Side-chain replacements in a minibinder against a Burkholderiaceae ATPase

The target is an ATPase involved in DNA repair, from Burkholderiaceae, or possibly one domain of it.

Target sequence: MKRGHDNAGGAEPRQRRPAQLAERELQYLELILSNFDERDAENSRLPTSYWDMRVAQLDAEYELIPAQCQRVALLQRKLALLEAALEQAASFAMVSDTLHEDDIKHAAA

Starting binder: SSEEIAAKFAERQLKIEGLSKEELKKEYDEFVKEAEGLKGKYRKLFEELKADVEKAKASGNDEEELAALNEFQNYVNAVEYLEEKKKEEQQ

Computed backbone of the complex, before any changes:
Amino acid sequence: MKRGHDNAGGAEPRQRRPAQLAERELQYLELILSNFDERDAENSRLPTSYWDMRVAQLDAEYELIPAQCQRVALLQRKLALLEAALEQAASFAMVSDTLHEDDIKHAAA
Amino acid sequence: SSEEIAAKFAERQLKIEGLSKEELKKEYDEFVKEAEGLKGKYRKLFEELKADVEKAKASGNDEEELAALNEFQNYVNAVEYLEEKKKEEQQ
């Protein structure tokens, strides 16, 4: 059976939303994450992966302009550095708690 | 304490993500009713967020209204977090 106008594309794929609609969410993430430090991450039940997801969703859902893409990249970089610092702090605390200085002489430099 | 402030922020953020549209609307109505919460530094921000919620309500789109209400509560939580950190630094 042939639908006369069904090939007009009545159900189109979802499109990324306009960049100006992203601005409020991007500003929110910047407001929080500019004040977010290692202590906040250690004490929070929202891990850095939660914020990584929120930032990534902006790029996936919106057609960001170049300036917004740069701001997203800065947030992602901050989160990556924070994750690395948290991993290093956890490794150091574990070594300090369970081992003598002889076993950690590389870490003690 | 810094730990209590961070934990409170995170718990509220998770709570907001789990609220229904009806619950978010109740929180919004209570915040707006207490006009004193729209003070000085953040008054313009919350007036703009309120306008976004009212525009979404007028559109009749439930998904848009839910998103606007959620955004409103996210900013309430963020401002409260920042103000509590500021107070602790002064002490």

Every structure and effect here comes from computing and comparing predicted complexes, not from measurement.

Q: In the starting binder, the initial baseline, Phe9 on helix 1 rests against target Ile32 and Trp51. Would Phe9Ile be a step backward?

A: Yes, predicted binding worsens. The mutant cannot be placed reliably on the target. A shorter, branched side chain may fill this hydrophobic patch less well than a ring.

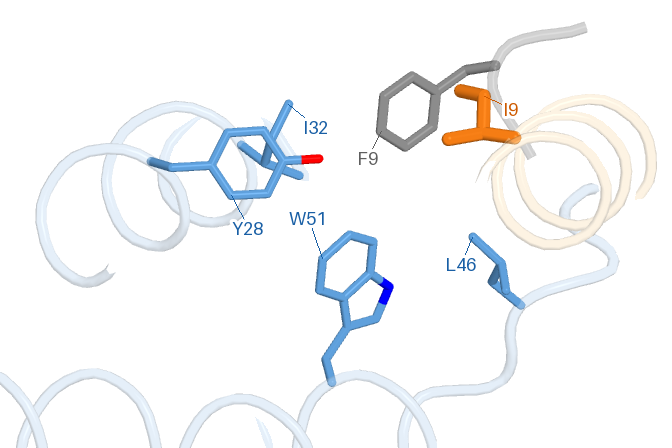
Phe9Ile overlaid on the baseline pose near target Ile32 and Trp51, with the old side chain gray, the new one orange and target residues blue. In every panel, a dashed line is a polar contact in that particular model; the description keeps to bonds found in a majority of the models.

Q: Binder Ala10, on helix 1, nestles against target loop residues Ser44, Arg45 and Leu46. What would you expect from Ala10Phe?

A: Expect weaker binding. No dependable complex emerges, perhaps because the loop leaves too little room for a ring.

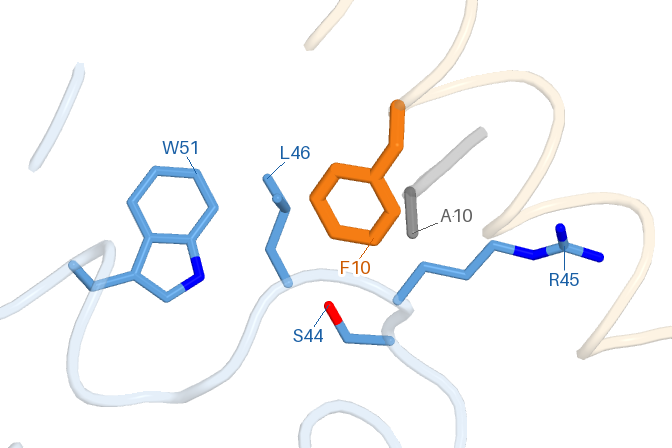
Ala10Phe beside target Ser44, Arg45, Leu46 and Trp51.

Q: Binder Glu17, on helix 1, hydrogen-bonds to target Tyr50. Is the Glu17Val mutant predicted to be less sticky?

A: Yes, it is modelled as less sticky, and its placement is uncertain. Valine's side chain cannot hydrogen-bond, which may explain the loss.

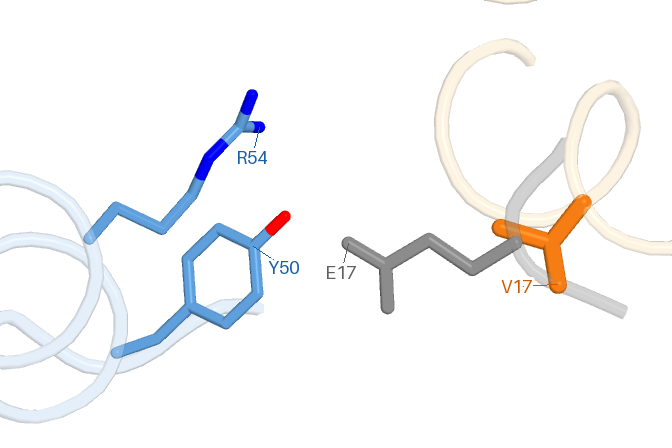
Glu17Val with target Tyr50 and Arg54.

Q: Binder Lys85, on helix 4, forms a salt bridge with target Asp40 and a hydrogen bond to the backbone of target Asn35. What does Lys85Gln do to predicted affinity?

A: It reduces predicted affinity and leaves the binding geometry unclear. Neutral glutamine cannot form a salt bridge, so the positive charge probably matters.

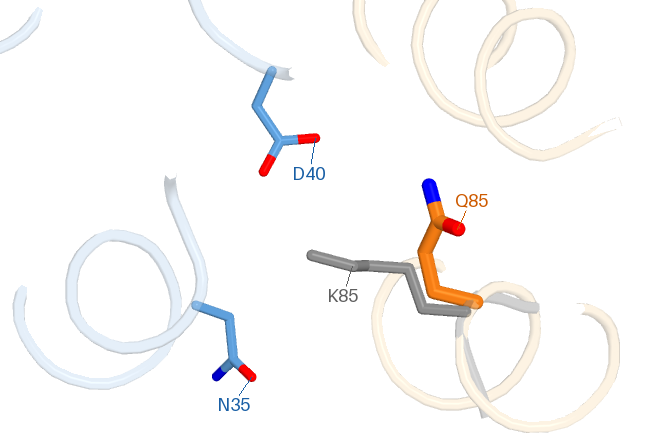
Lys85Gln overlaid on the baseline pose, with target Asn35 and Asp40.

Q: Binder Gln13, on helix 1, hydrogen-bonds to target Tyr28 and touches target Leu46. Would Gln13Trp set the binder back?

A: Yes, computed binding worsens, with no trustworthy arrangement of the chains. Tryptophan may be too bulky to preserve glutamine's polar contact.

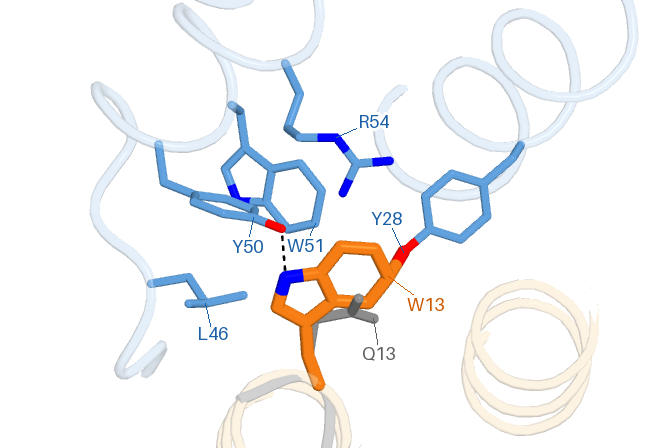
Gln13Trp among target Tyr28, Leu46, Tyr50 and Trp51.

Q: Binder Ala67, on helix 4, has no consistent contact with the target. What should you expect from Ala67Arg?

A: Expect stronger binding, and this mutant becomes the baseline. The arginine sits near target Arg17, a like charge, which does not explain the gain. The benefit may be indirect: binder Glu64 now pairs with that target arginine, while binder Ala6 and Tyr81 settle against target Asp40 and Ile32, respectively.

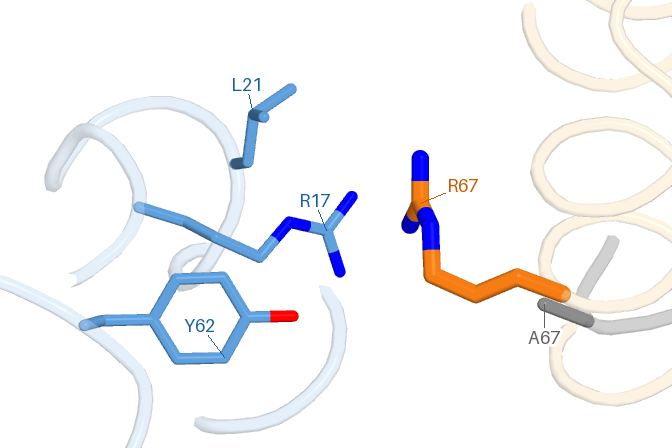
Ala67Arg near target Arg17, Leu21 and Tyr62.

Q: Binder Ser2, on helix 1, only grazes target Arg39 and Asp40. Does Ser2Met make the modelled binder less sticky?

A: No, it is predicted to be about equally sticky, and serine stays. Methionine brushes target Arg39 and Asn43, suggesting a peripheral position. Some contacts elsewhere, including binder Glu64's salt bridge, disappear without evident cost.

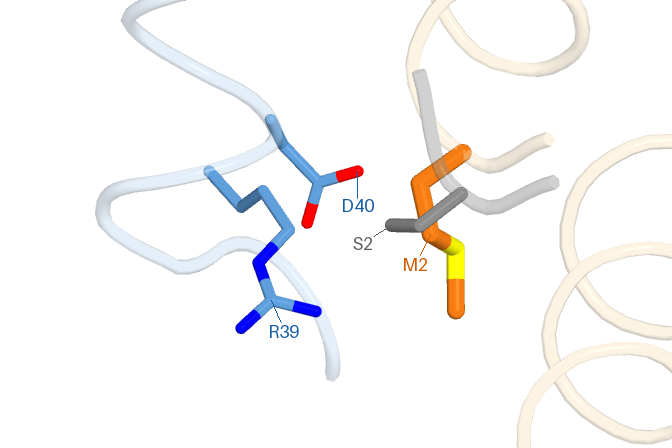
Ser2Met with target Arg39 and Asp40.

Q: Binder Glu48, on helix 3, forms a salt bridge with target Arg24. How does Glu48Asp affect computed affinity?

A: Computed affinity hardly moves, so the baseline stands. The shorter aspartate scarcely reaches the arginine. Binder Asp52, which also pairs with it in the starting design, may suffice.

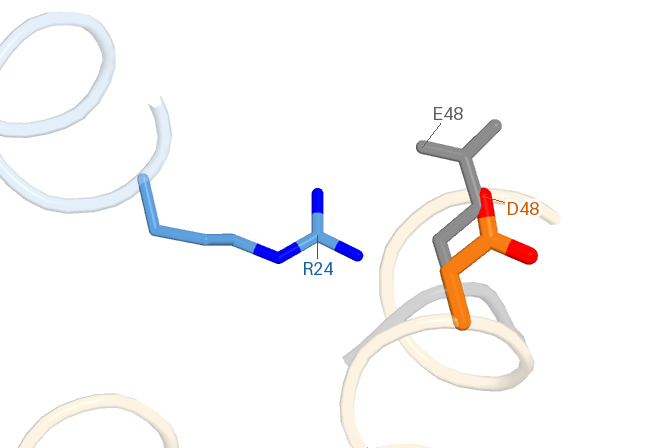
Glu48Asp beside target Arg24.

Q: Binder Glu71, on helix 4, lies close to another negative charge, target Glu25. Would Glu71Leu be a step backward?

A: No, it is a predicted step forward and joins Ala67Arg in the baseline. Leucine lies against target Arg24, Glu25 and Tyr28, probably trading repulsion for nonpolar packing. Contacts also shift elsewhere: binder Leu45 meets target Gln27, and binder Glu63 takes over from Glu64 in pairing with target Arg17.

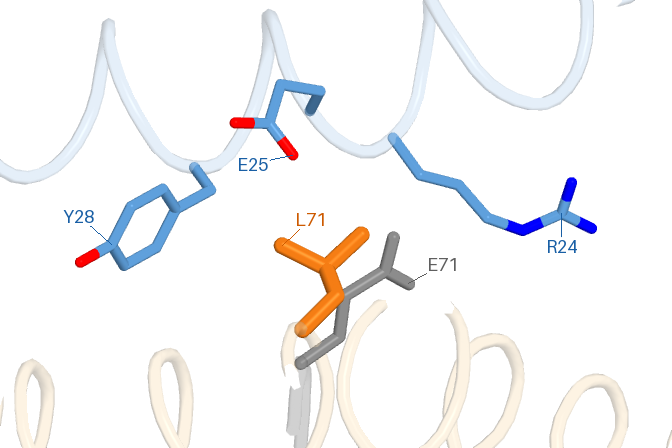
Glu71Leu with target Arg24, Glu25 and Tyr28.

Q: Binder Tyr75, on helix 4, leans on target Tyr28 and Leu31. What would you expect if Tyr75Leu were applied?

A: Expect weaker binding. Leucine still touches target Tyr28 but misses Leu31, and binder Leu45 parts from target Gln27. The ring's longer reach seems necessary to span this surface.

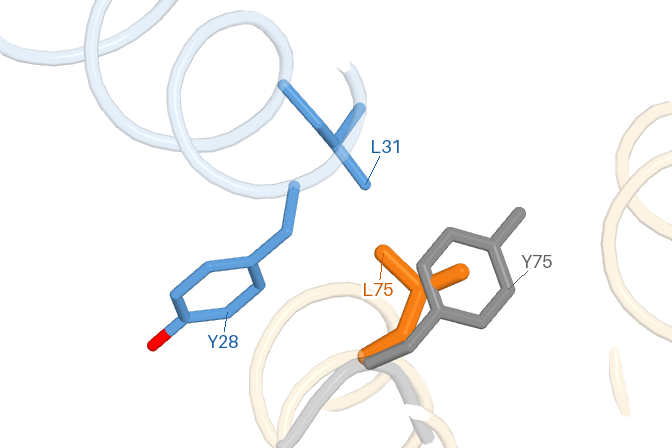
Tyr75Leu beside target Tyr28 and Leu31.

Q: Binder Arg67 now rests against target Arg17 despite their like charges. Is Arg67Lys predicted to loosen the binder's hold?

A: No, the predicted hold is about the same, and arginine stays. Lysine keeps that contact and forms a salt bridge with target Glu61, suggesting that either long, positive side chain can serve.

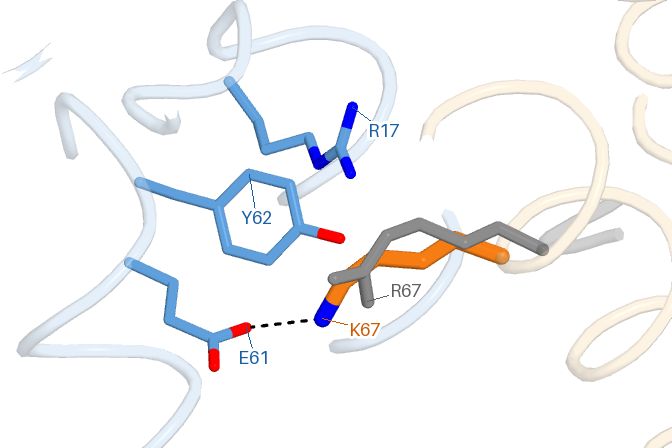
Arg67Lys near target Arg17, Glu61 and Tyr62.

Q: Binder Leu45, on helix 3, touches target Gln27. What does Leu45Ser do to predicted affinity?

A: Predicted affinity falls sharply, and the mutant finds no reliable position. Losing a contact that the starting design lacked hardly explains so much. Leucine may instead support the binder's own helical packing, which a small polar serine could undermine.

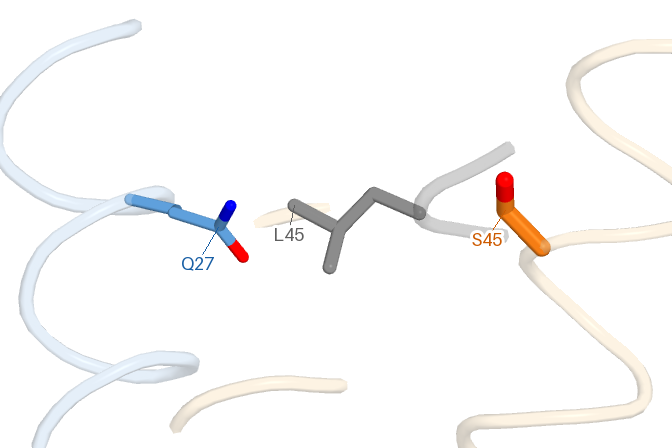
Leu45Ser overlaid on the baseline pose, with target Gln27.

Q: Binder Phe9 now sits against target Ile32, Leu46 and Trp51. Would Phe9Leu lose ground?

A: Yes, modelled binding worsens. Leucine retains only target Ile32, and binder Glu63 loses its salt bridge to target Arg17. Together with the isoleucine mutant, this suggests that the patch needs a broad ring as well as hydrophobicity.

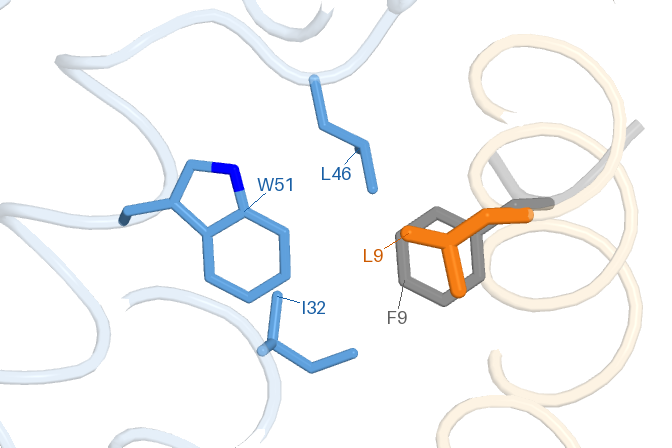
Phe9Leu among target Ile32, Leu46 and Trp51.

Q: Binder Arg67 still lies against target Arg17. What would you expect from the reversion Arg67Ala, with binder Leu71 present?

A: Expect roughly unchanged binding, and the baseline keeps arginine. Alanine makes no lasting target contact, and the binder's salt bridges to target Arg17 and Arg54 disappear. Gains elsewhere may compensate, including hydrogen bonds from binder Tyr75 to the target backbone at Arg24 and Tyr28.

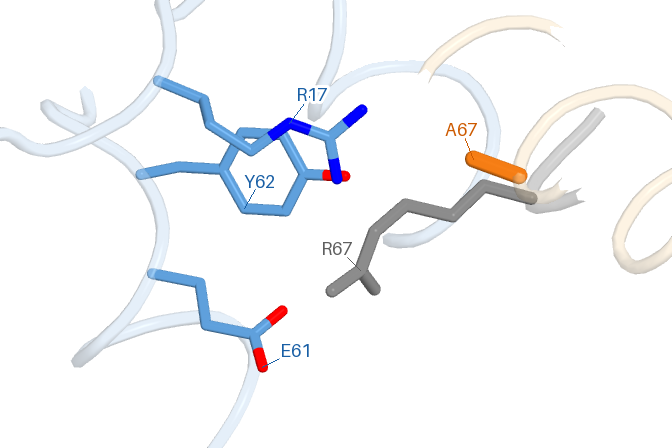
Arg67Ala with target Arg17, Glu61 and Tyr62.

Q: Binder Asn74, on helix 4, contacts target Tyr28. Does Asn74Glu make the binder less sticky in the prediction?

A: No, it is predicted to be stickier, and the replacement enters the baseline. Glutamate keeps the tyrosine contact and forms a salt bridge with target Arg54, which binder Glu17 gives up. Binder Gln13 also gains contact with target Tyr50. Position 74 may be the better place from which to meet that positive charge.

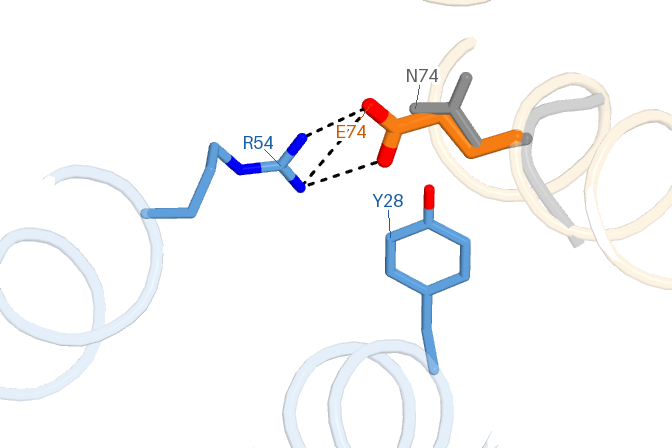
Asn74Glu beside target Tyr28 and Arg54.

Q: In this baseline, binder Arg67 touches target Arg17 and also pairs with target Glu61. What does Arg67Ala do to computed affinity here?

A: It lowers computed affinity, so arginine remains. Alanine only skims target Arg17 and cannot pair with Glu61. The same replacement made little difference when arginine lacked that salt bridge, so its value probably depends on the surrounding design.

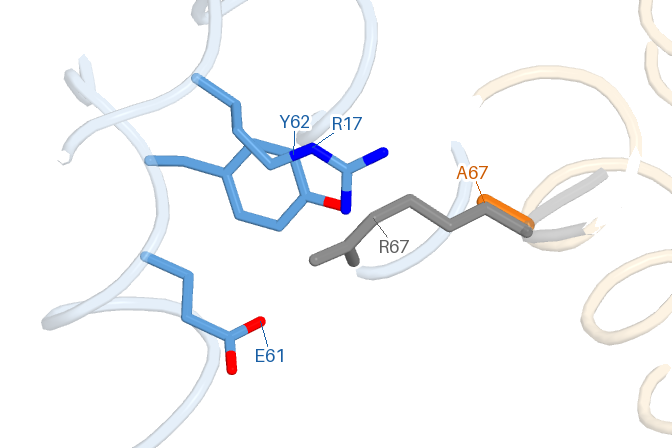
Arg67Ala in the Glu74 binder, near target Arg17, Glu61 and Tyr62.

Q: Binder Ala78, on helix 4, fits against target Tyr28 and Ile32. Would Ala78Phe be a step backward?

A: Yes, predicted binding worsens greatly. The ring reaches target Ile32, Asn35 and Phe36 but leaves Tyr28. Binder Phe9 loses target Ile32, binder Leu82 loses target Leu31, and binder Lys85 loses its hydrogen bond to target Asn35. The added bulk likely wedges the surfaces apart.

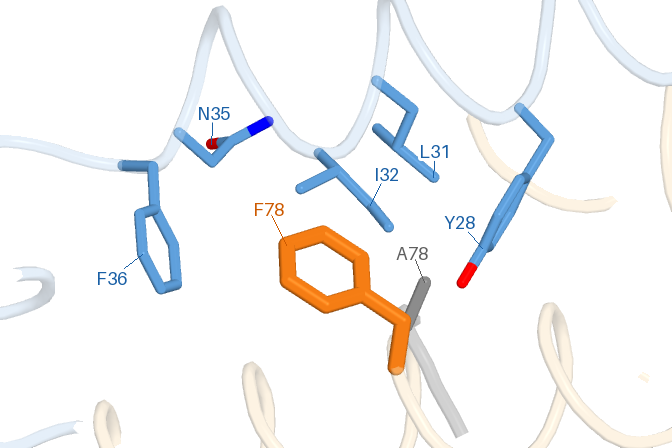
Ala78Phe among target Tyr28, Leu31, Ile32, Asn35 and Phe36.

The best design overall is Ala67Arg/Glu71Leu/Asn74Glu, which is predicted to bind far better than the starting binder.

Final sequence: SSEEIAAKFAERQLKIEGLSKEELKKEYDEFVKEAEGLKGKYRKLFEELKADVEKAKASGNDEEELRALNLFQEYVNAVEYLEEKKKEEQQ

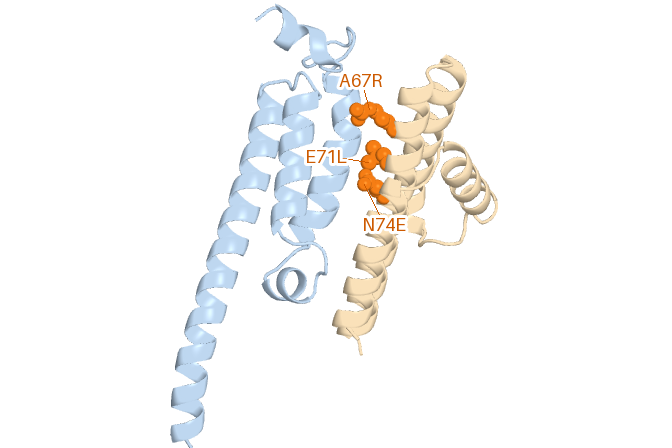
The final complex, with the target pale blue, the binder pale orange and the Ala67Arg/Glu71Leu/Asn74Glu side chains as orange spheres.

The predictions favor a binder whose helices 1 and 4 fit closely over target Tyr28, Leu31, Ile32, Leu46 and Trp51. On the binder, that means aromatic rings at 9 and 75, small side chains at 10 and 78, and a nonpolar leucine at 71. Around this core they favor hydrogen bonding from binder Gln13 and Glu17, along with complementary charges: binder Glu74 for target Arg54, binder Lys85 for target Asp40, and arginine or perhaps lysine at binder position 67 for target Glu61.

They argue against bulky rings at binder positions 10, 13 and 78, an acid facing target Glu25, and smaller aliphatic substitutes at binder positions 9 and 75. They also favor keeping binder Leu45, even though its contact with the target comes and goes.